Researcher: The target is an NAD(P)-binding domain-containing protein from Pseudomonadota.

Target sequence: MQDCGVNRLLVTSTALLFPTDKLLDRILRFVARHNVRNANLMEETIRSSGLEWTIARVGFLNDKASIDYRQAEGSLPEGGGAISRAALANFLLSEAKQSVHVHNVVGISNK

Starting nanobody, numbered sequentially: EVQLAESGGGLVEPGGSLRLSCAASGRTSRILIMGWGRQAPGKQRELVATIDSYGGIEYVDSVKGRFTISRDNAKNTVYLQMNSLKPEDTAVYYCNAIWRSDYGYFEESWGQGTQVTVSS

Folding the sequences together gives this model.
Amino acid sequence: MQDCGVNRLLVTSTALLFPTDKLLDRILRFVARHNVRNANLMEETIRSSGLEWTIARVGFLNDKASIDYRQAEGSLPEGGGAISRAALANFLLSEAKQSVHVHNVVGISNK
Amino acid sequence: EVQLAESGGGLVEPGGSLRLSCAASGRTSRILIMGWGRQAPGKQRELVATIDSYGGIEYVDSVKGRFTISRDNAKNTVYLQMNSLKPEDTAVYYCNAIWRSDYGYFEESWGQGTQVTVSS
């Protein structure tokens, strides 16, 4: 039982769980309050799981071709708000290989 | 996917009025918020007015009392009535929609924009 198997978990969640004073974020948080509540419950379950988790909180998805991203632990990067599907995939693949953000909540954006 | 088509821009004198329209198509049942943004030359795009799926309406301070957003749900169309226009309202106006995509993500769609020019 002491043998360490791979117990890595990477999940995406919403940047609406970060504190914000932006008007649009407050409107969206209210309108999508069911989604926000479910995301928070999901994150609580993951954080208490004992797994080597990383939670990637993202804002709006878009279809830009860029695979480049910025990241920050505990917040969206400065001026961030959107991320392409390609860039999110690139972050998740990199994190699966590198495990840089174990037990961290990371905000990710294109900018 | 949600596609947006705007119309109604033009050239108008200060104090004048314009009415913008934006028709949404595609996955319109997934739309949570529709609205209007604008981008003046050399400036970043800013949101101007929003209407959400519960009927909540918000405006930025600079247009309150002059602009009115409204919606025709049967046509999936939002309107922006712009009264008492000022030269500082000159910008490209973009329709905007925030909608729920697959797997619980949110997406943002913008139209191609319509020019509003307020000049004497």

Modeller: Every structure and binding outcome here is computed rather than measured.

Researcher: What do Y54Q and E107Q do to the nanobody?

Modeller: They make it a far poorer predicted binder. In CDR2, Q54 only grazes target F30 and V31, where tyrosine rested. In CDR3, Q107 still meets target L61 but loses the salt bridge to target R85. Either loss could matter.

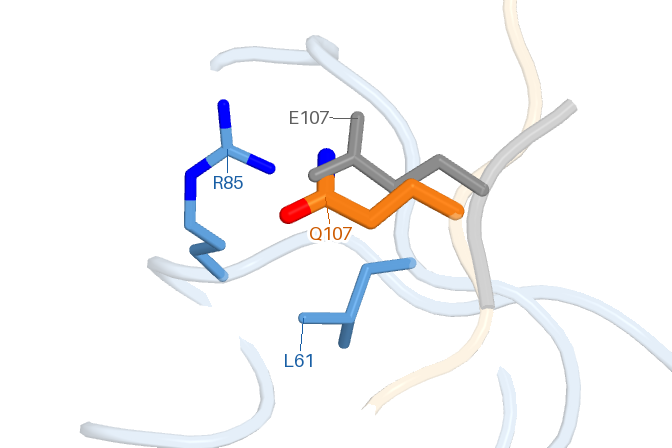
E107Q beside target L61 and R85, with the old side chain gray, the new orange and target residues blue. The close-ups each come from a single predicted structure, whose polar contacts are dashed; only those that persist from model to model count as bonds in the text.

Researcher: What about L32S with E108Q?

Modeller: Predicted binding is about unchanged, so the baseline stays. Serine in CDR1 gives up most of leucine's contact with target V31, while Q108 keeps target F60. Neither that leucine nor the charge at 108 seems essential.

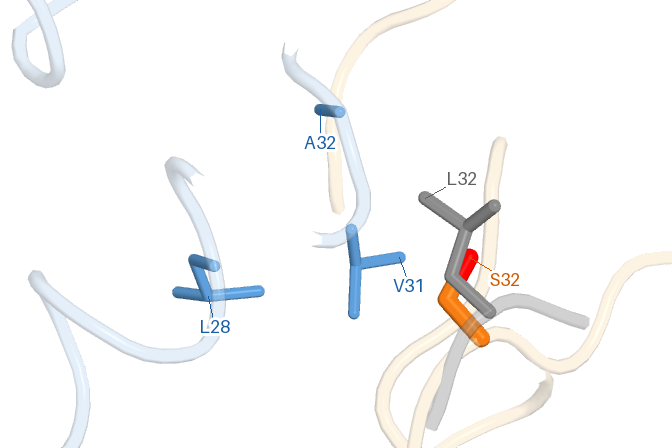
L32S near target L28, V31 and A32.

Researcher: And L32K alone?

Modeller: This mutant is a much poorer predicted binder. Lysine still touches target V31, but binder F106 loses target L16. A charge near this hydrophobic helix may disturb the fit in this particular baseline.

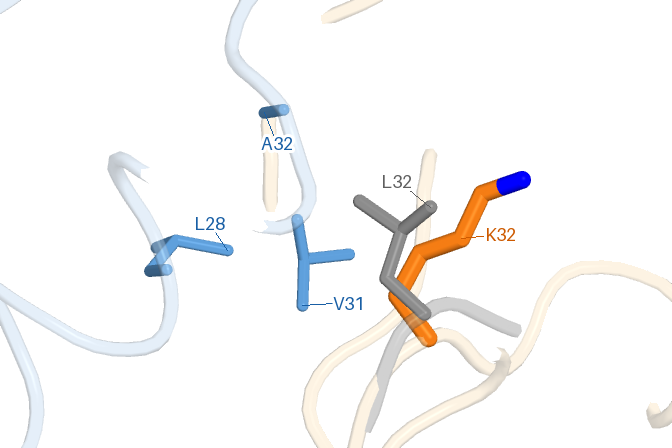
L32K beside target L28, V31 and A32.

Researcher: How do E58W and Y105W fare?

Modeller: They give a poorer predicted binder. W58 in CDR2 keeps target L23 but loses I27. W105 in CDR3 retains tyrosine's contacts with target T12, V58 and L61, without the hydrogen bond to T12. The larger rings reach no new partners.

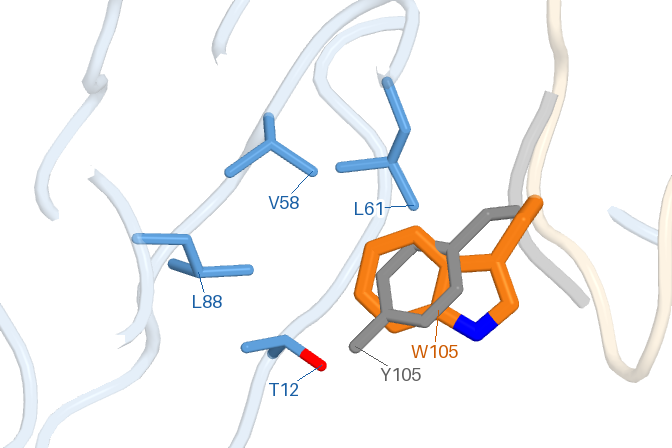
Y105W among target T12, V58, L61 and L88.

Researcher: What happens with L32D and I98G?

Modeller: The result is a far poorer predicted binder, with no reliable placement on the target. Binder L32 touched target V31, and I98 in CDR3 covered target L24, L28 and F60. Glycine may leave that hydrophobic patch unfilled, though the aspartate could also contribute.

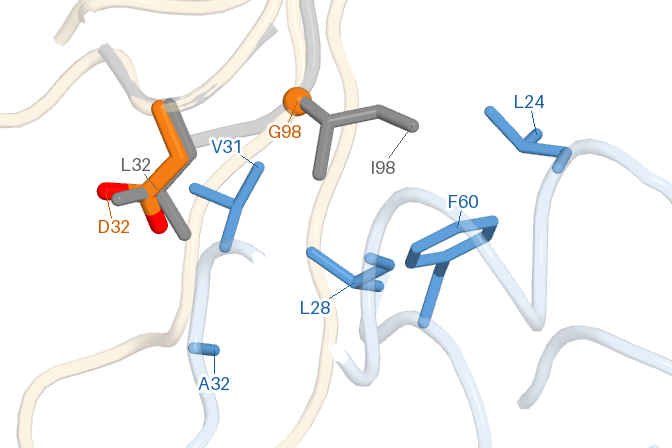
L32D and I98G laid onto the earlier design's pose, with target L24, L28, V31, A32 and F60.

Researcher: And F106S with E107Y?

Modeller: This is also a much poorer predicted binder, and its position is uncertain. Binder F106 sat among target L16, L28, A32, N35 and F60, a pocket serine is probably too small to fill. Tyrosine also cannot replace the salt bridge to target R85.

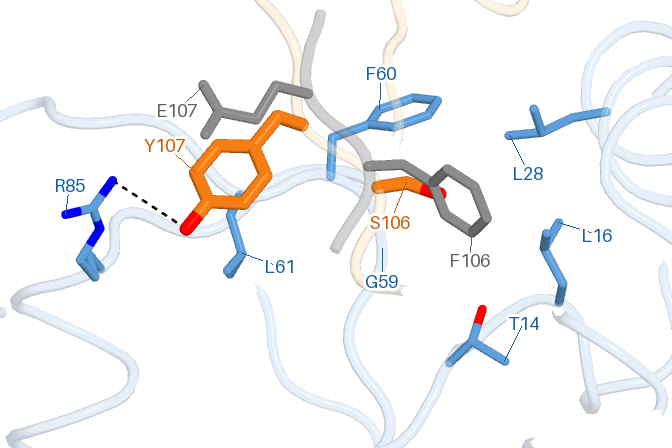
F106S and E107Y with target T14, L16, L28, G59, F60, L61 and R85.

Researcher: What comes of E58T and R100H?

Modeller: The mutant is a comparable predicted binder and is not kept. T58 holds target L23 but loses I27, while H100 in CDR3 preserves arginine's hydrogen bond to target N35 and also lies against it. Both positions appear to have some latitude.

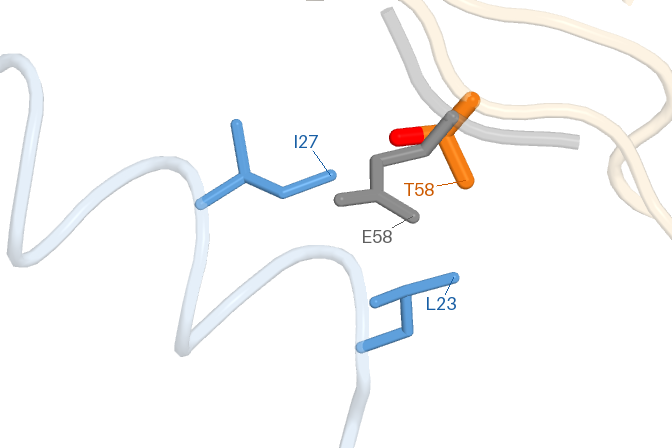
E58T beside target L23 and I27.

Researcher: What does Y54F do?

Modeller: Predicted binding hardly moves, and the baseline stands. Phenylalanine meets target F30 and V31 as tyrosine did, suggesting the hydroxyl adds little.

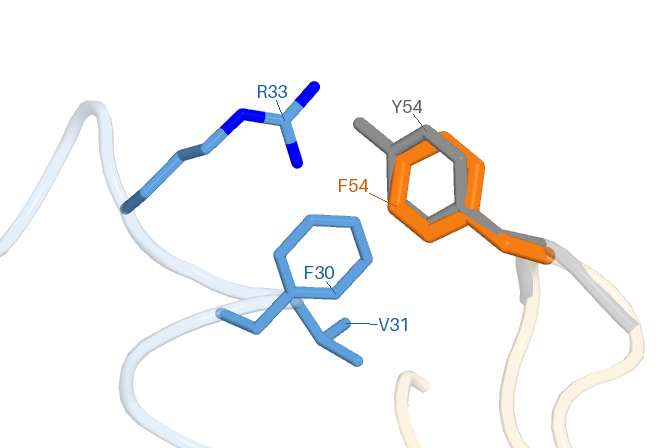
Y54F near target F30, V31 and R33.

Researcher: How about I33W?

Modeller: It makes a far poorer predicted binder with no dependable docking arrangement. In CDR1, I33 nestled against target I27 and L28. Tryptophan is also hydrophobic, so its bulk is the likely problem.

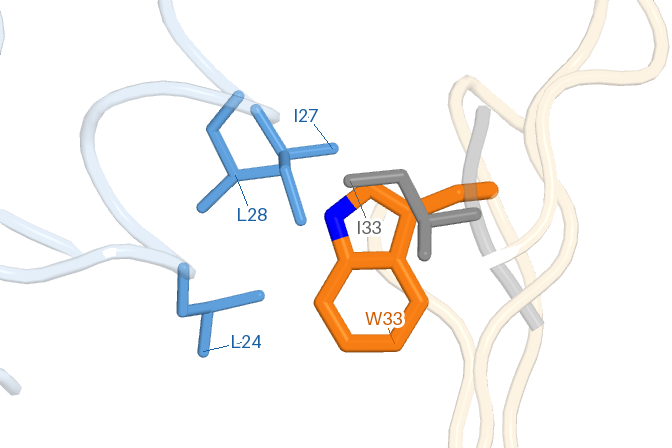
I33W beside target L24, I27 and L28.

Researcher: And Y105K together with F106E?

Modeller: A much poorer predicted binder results, and its contacts cannot be assigned. Charges replace the ring lying on target T12, V58 and L61 and the ring filling the pocket by target F60. Burying them would probably be costly.

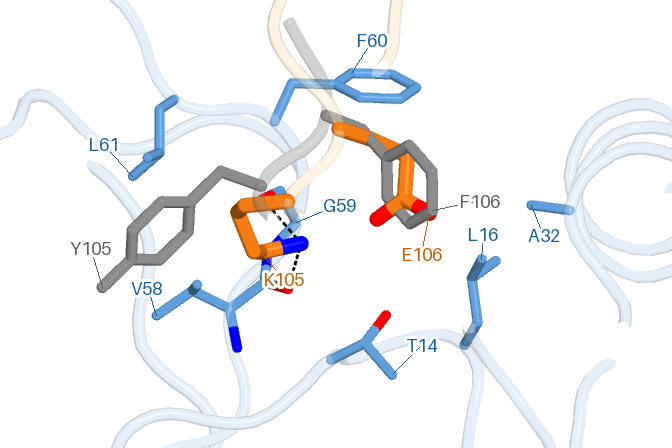
F106E and Y105K with target T14, L16, A32, V58, G59, F60 and L61.

Researcher: What about Y105L?

Modeller: That mutant is a better predicted binder and becomes the baseline. Leucine keeps target T12 and L61, giving up target V58 and the hydrogen bond to T12. A compact hydrophobic side chain may suit this strand surface, though the contacts alone don't explain the gain.

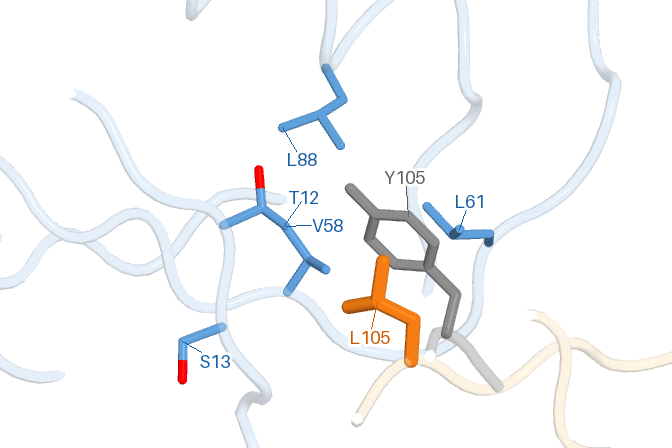
Y105L among target T12, S13, V58, L61 and L88.

Researcher: What do I33V and F106Q do on that baseline?

Modeller: They yield a far poorer predicted binder. V33 trades target I27 for L24. Q106 keeps target F60 and the backbone hydrogen bond to target L61, and bonds to target T14, but loses target L16, L28 and A32. The polar gain seemingly cannot offset the lost packing, though V33 may share the blame.

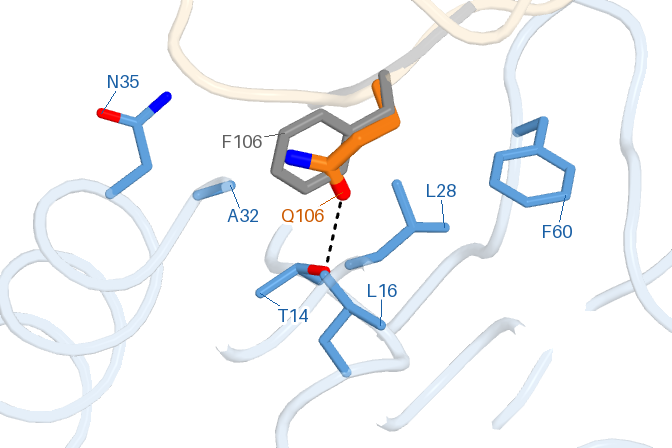
F106Q among target T14, L16, L28, A32, N35 and F60.

Researcher: And F106L with E107L?

Modeller: Again the mutant is a much poorer predicted binder. L106 keeps most pocket contacts but misses target A32, and L107 touches target L61 without the salt bridge to target R85. Hydrophobicity alone appears insufficient for this pair.

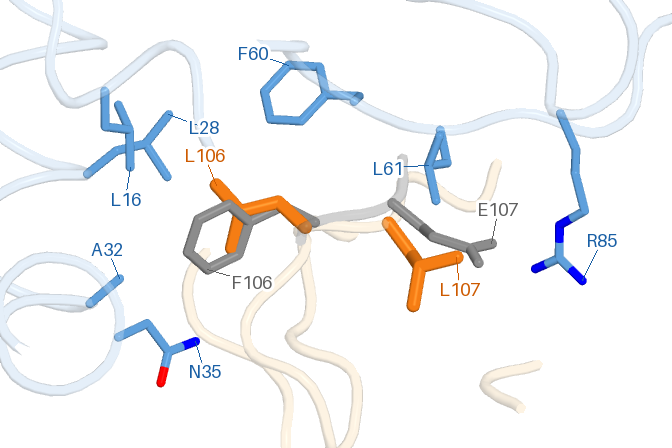
F106L and E107L with target L16, L28, A32, N35, F60, L61 and R85.

Researcher: How do D52S and S101K turn out?

Modeller: They produce a far poorer predicted binder that cannot be placed reliably. D52 in CDR2 rested on target V31, while S101 in CDR3 only brushed target L61 and R85. Lysine might repel that arginine, but the mutations' effects cannot be separated.

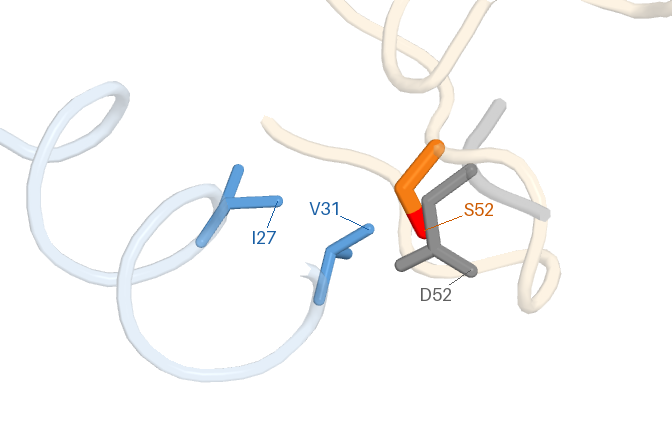
D52S beside target I27 and V31.

Researcher: What about S53T with Y54F?

Modeller: It is neither a better nor a poorer predicted binder, so the baseline holds. Binder T53, like serine, only skims target V31, and F54 preserves the ring's contacts with target F30 and V31.

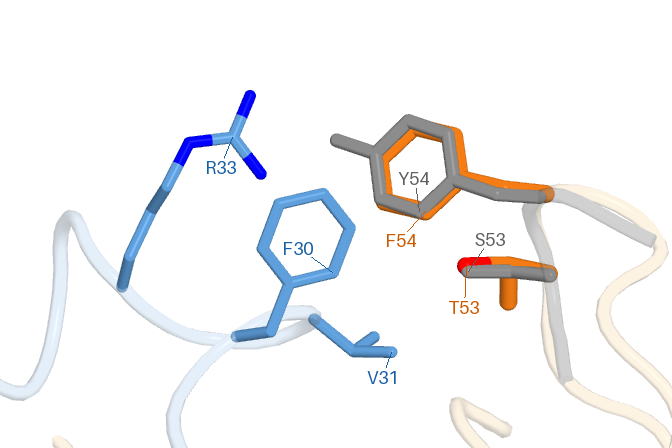
Y54F and S53T near target F30, V31 and R33.

Researcher: And I98M with R100L?

Modeller: Together they make a better predicted binder, and both carry forward. M98 keeps target L24 and F60 but releases L28. L100 touches target N35 without arginine's hydrogen bond, while the backbone of binder G104 now bonds to N35 and binder F106 reaches target T14. CDR3 may settle more snugly, but neither mutation can be credited alone.

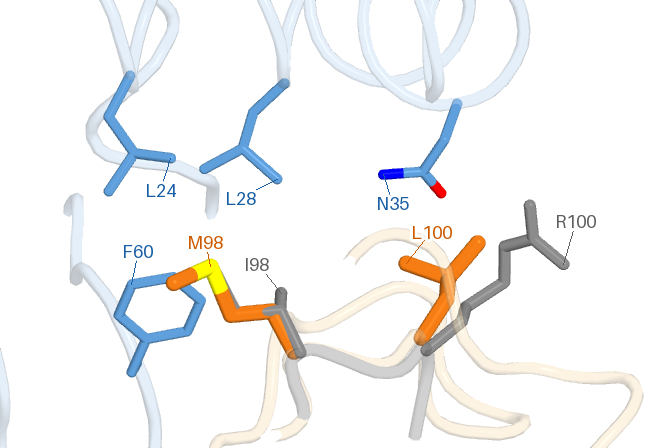
I98M and R100L with target L24, L28, N35 and F60.

Researcher: What follows from M98V and L105Y?

Modeller: The mutant is a much poorer predicted binder. V98 exchanges target L24 for L28, and Y105 regains its hydrogen bond to target T12, but the new contacts of binder G104 and F106 disappear. Tyrosine already trailed leucine at 105, and valine may be too short at 98.

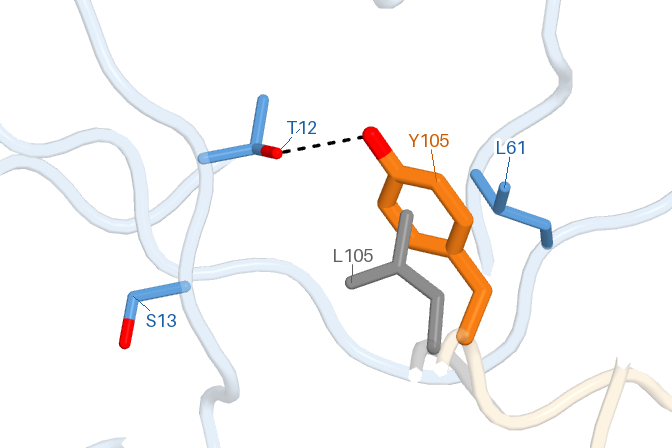
L105Y beside target T12, S13 and L61.

Researcher: How about L32K with Y103D?

Modeller: This pair gives a better predicted binder, the new baseline. K32 keeps target V31, and neither residue at 103 in CDR3 contacts the target steadily. Binder L100 shifts from target N35 to A32, binder L105 from target T12 to T14, and binder G104 loses its bond to N35. L32K alone hurt earlier, so its effect may depend on Y103D or the intervening mutations; the contacts don't settle which.

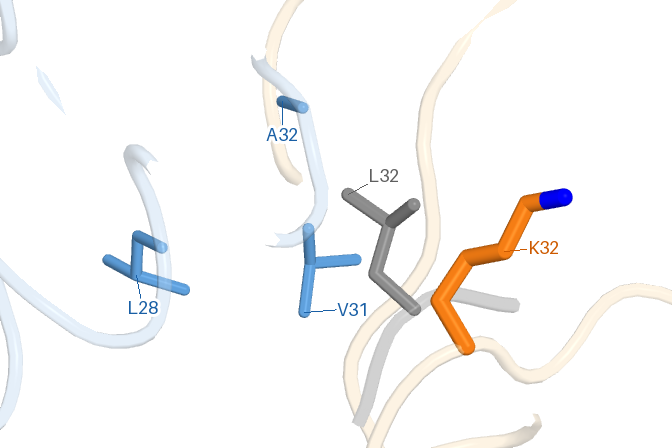
L32K near target L28, V31 and A32.

Researcher: And L105T with F106L?

Modeller: That is a far poorer predicted binder, lacking a trustworthy bound structure. Binder L105 lay against target T14 and L61, and F106 filled the pocket of target L16, L28, A32 and F60. Shrinking both probably removes too much hydrophobic surface.

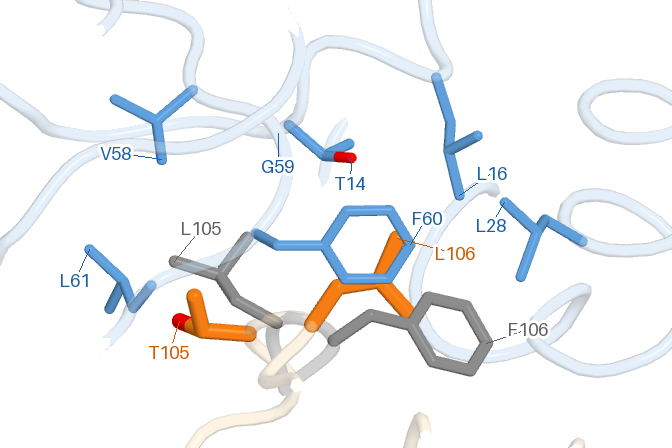
F106L and L105T with target T14, L16, L28, V58, G59, F60 and L61.

Researcher: Which design is best overall?

Modeller: The one carrying L32K, I98M, R100L, Y103D and Y105L. It is a far better predicted binder than the start, with a confidently modelled interface.

Its sequence: EVQLAESGGGLVEPGGSLRLSCAASGRTSRIKIMGWGRQAPGKQRELVATIDSYGGIEYVDSVKGRFTISRDNAKNTVYLQMNSLKPEDTAVYYCNAMWLSDDGLFEESWGQGTQVTVSS

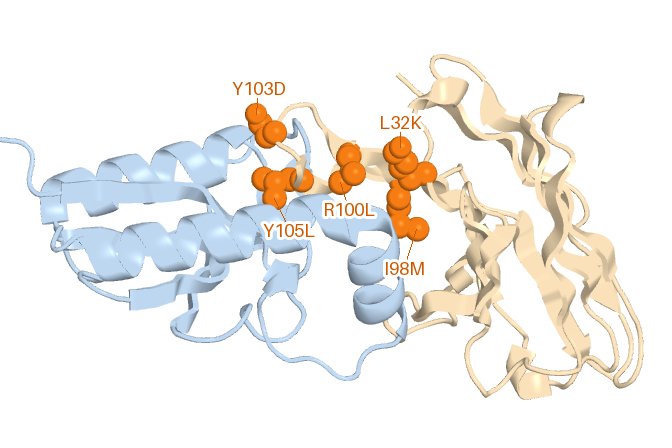
The whole final complex, target pale blue and binder pale orange, with side chains that differ from the start as orange spheres.

Researcher: What does this target want from a binder?

Modeller: The predictions favor a hydrophobic CDR3 centered on F106, with its ring among target L16, L28, A32 and F60 and its backbone bonded to target L61. Every mutant replacing it fares far worse, though each has another mutation too. Beside it, they favor leucine over tyrosine at 105, and glutamate at 107 to pair with target R85. Binder M98 and L100 are favored as a pair, covering target L24, F60 and A32.

Along the target helix, the predictions support a modestly sized hydrophobic residue at binder 33, an aromatic ring at 54 and, tentatively, D52. Binder 53, 58 and 108 tolerate some change, while lysine at 32 depends on context. They argue against excess bulk at 33, small side chains at 98, polar or charged replacements at 105 and 106, and giving up hydrophobic fit for an extra hydrogen bond.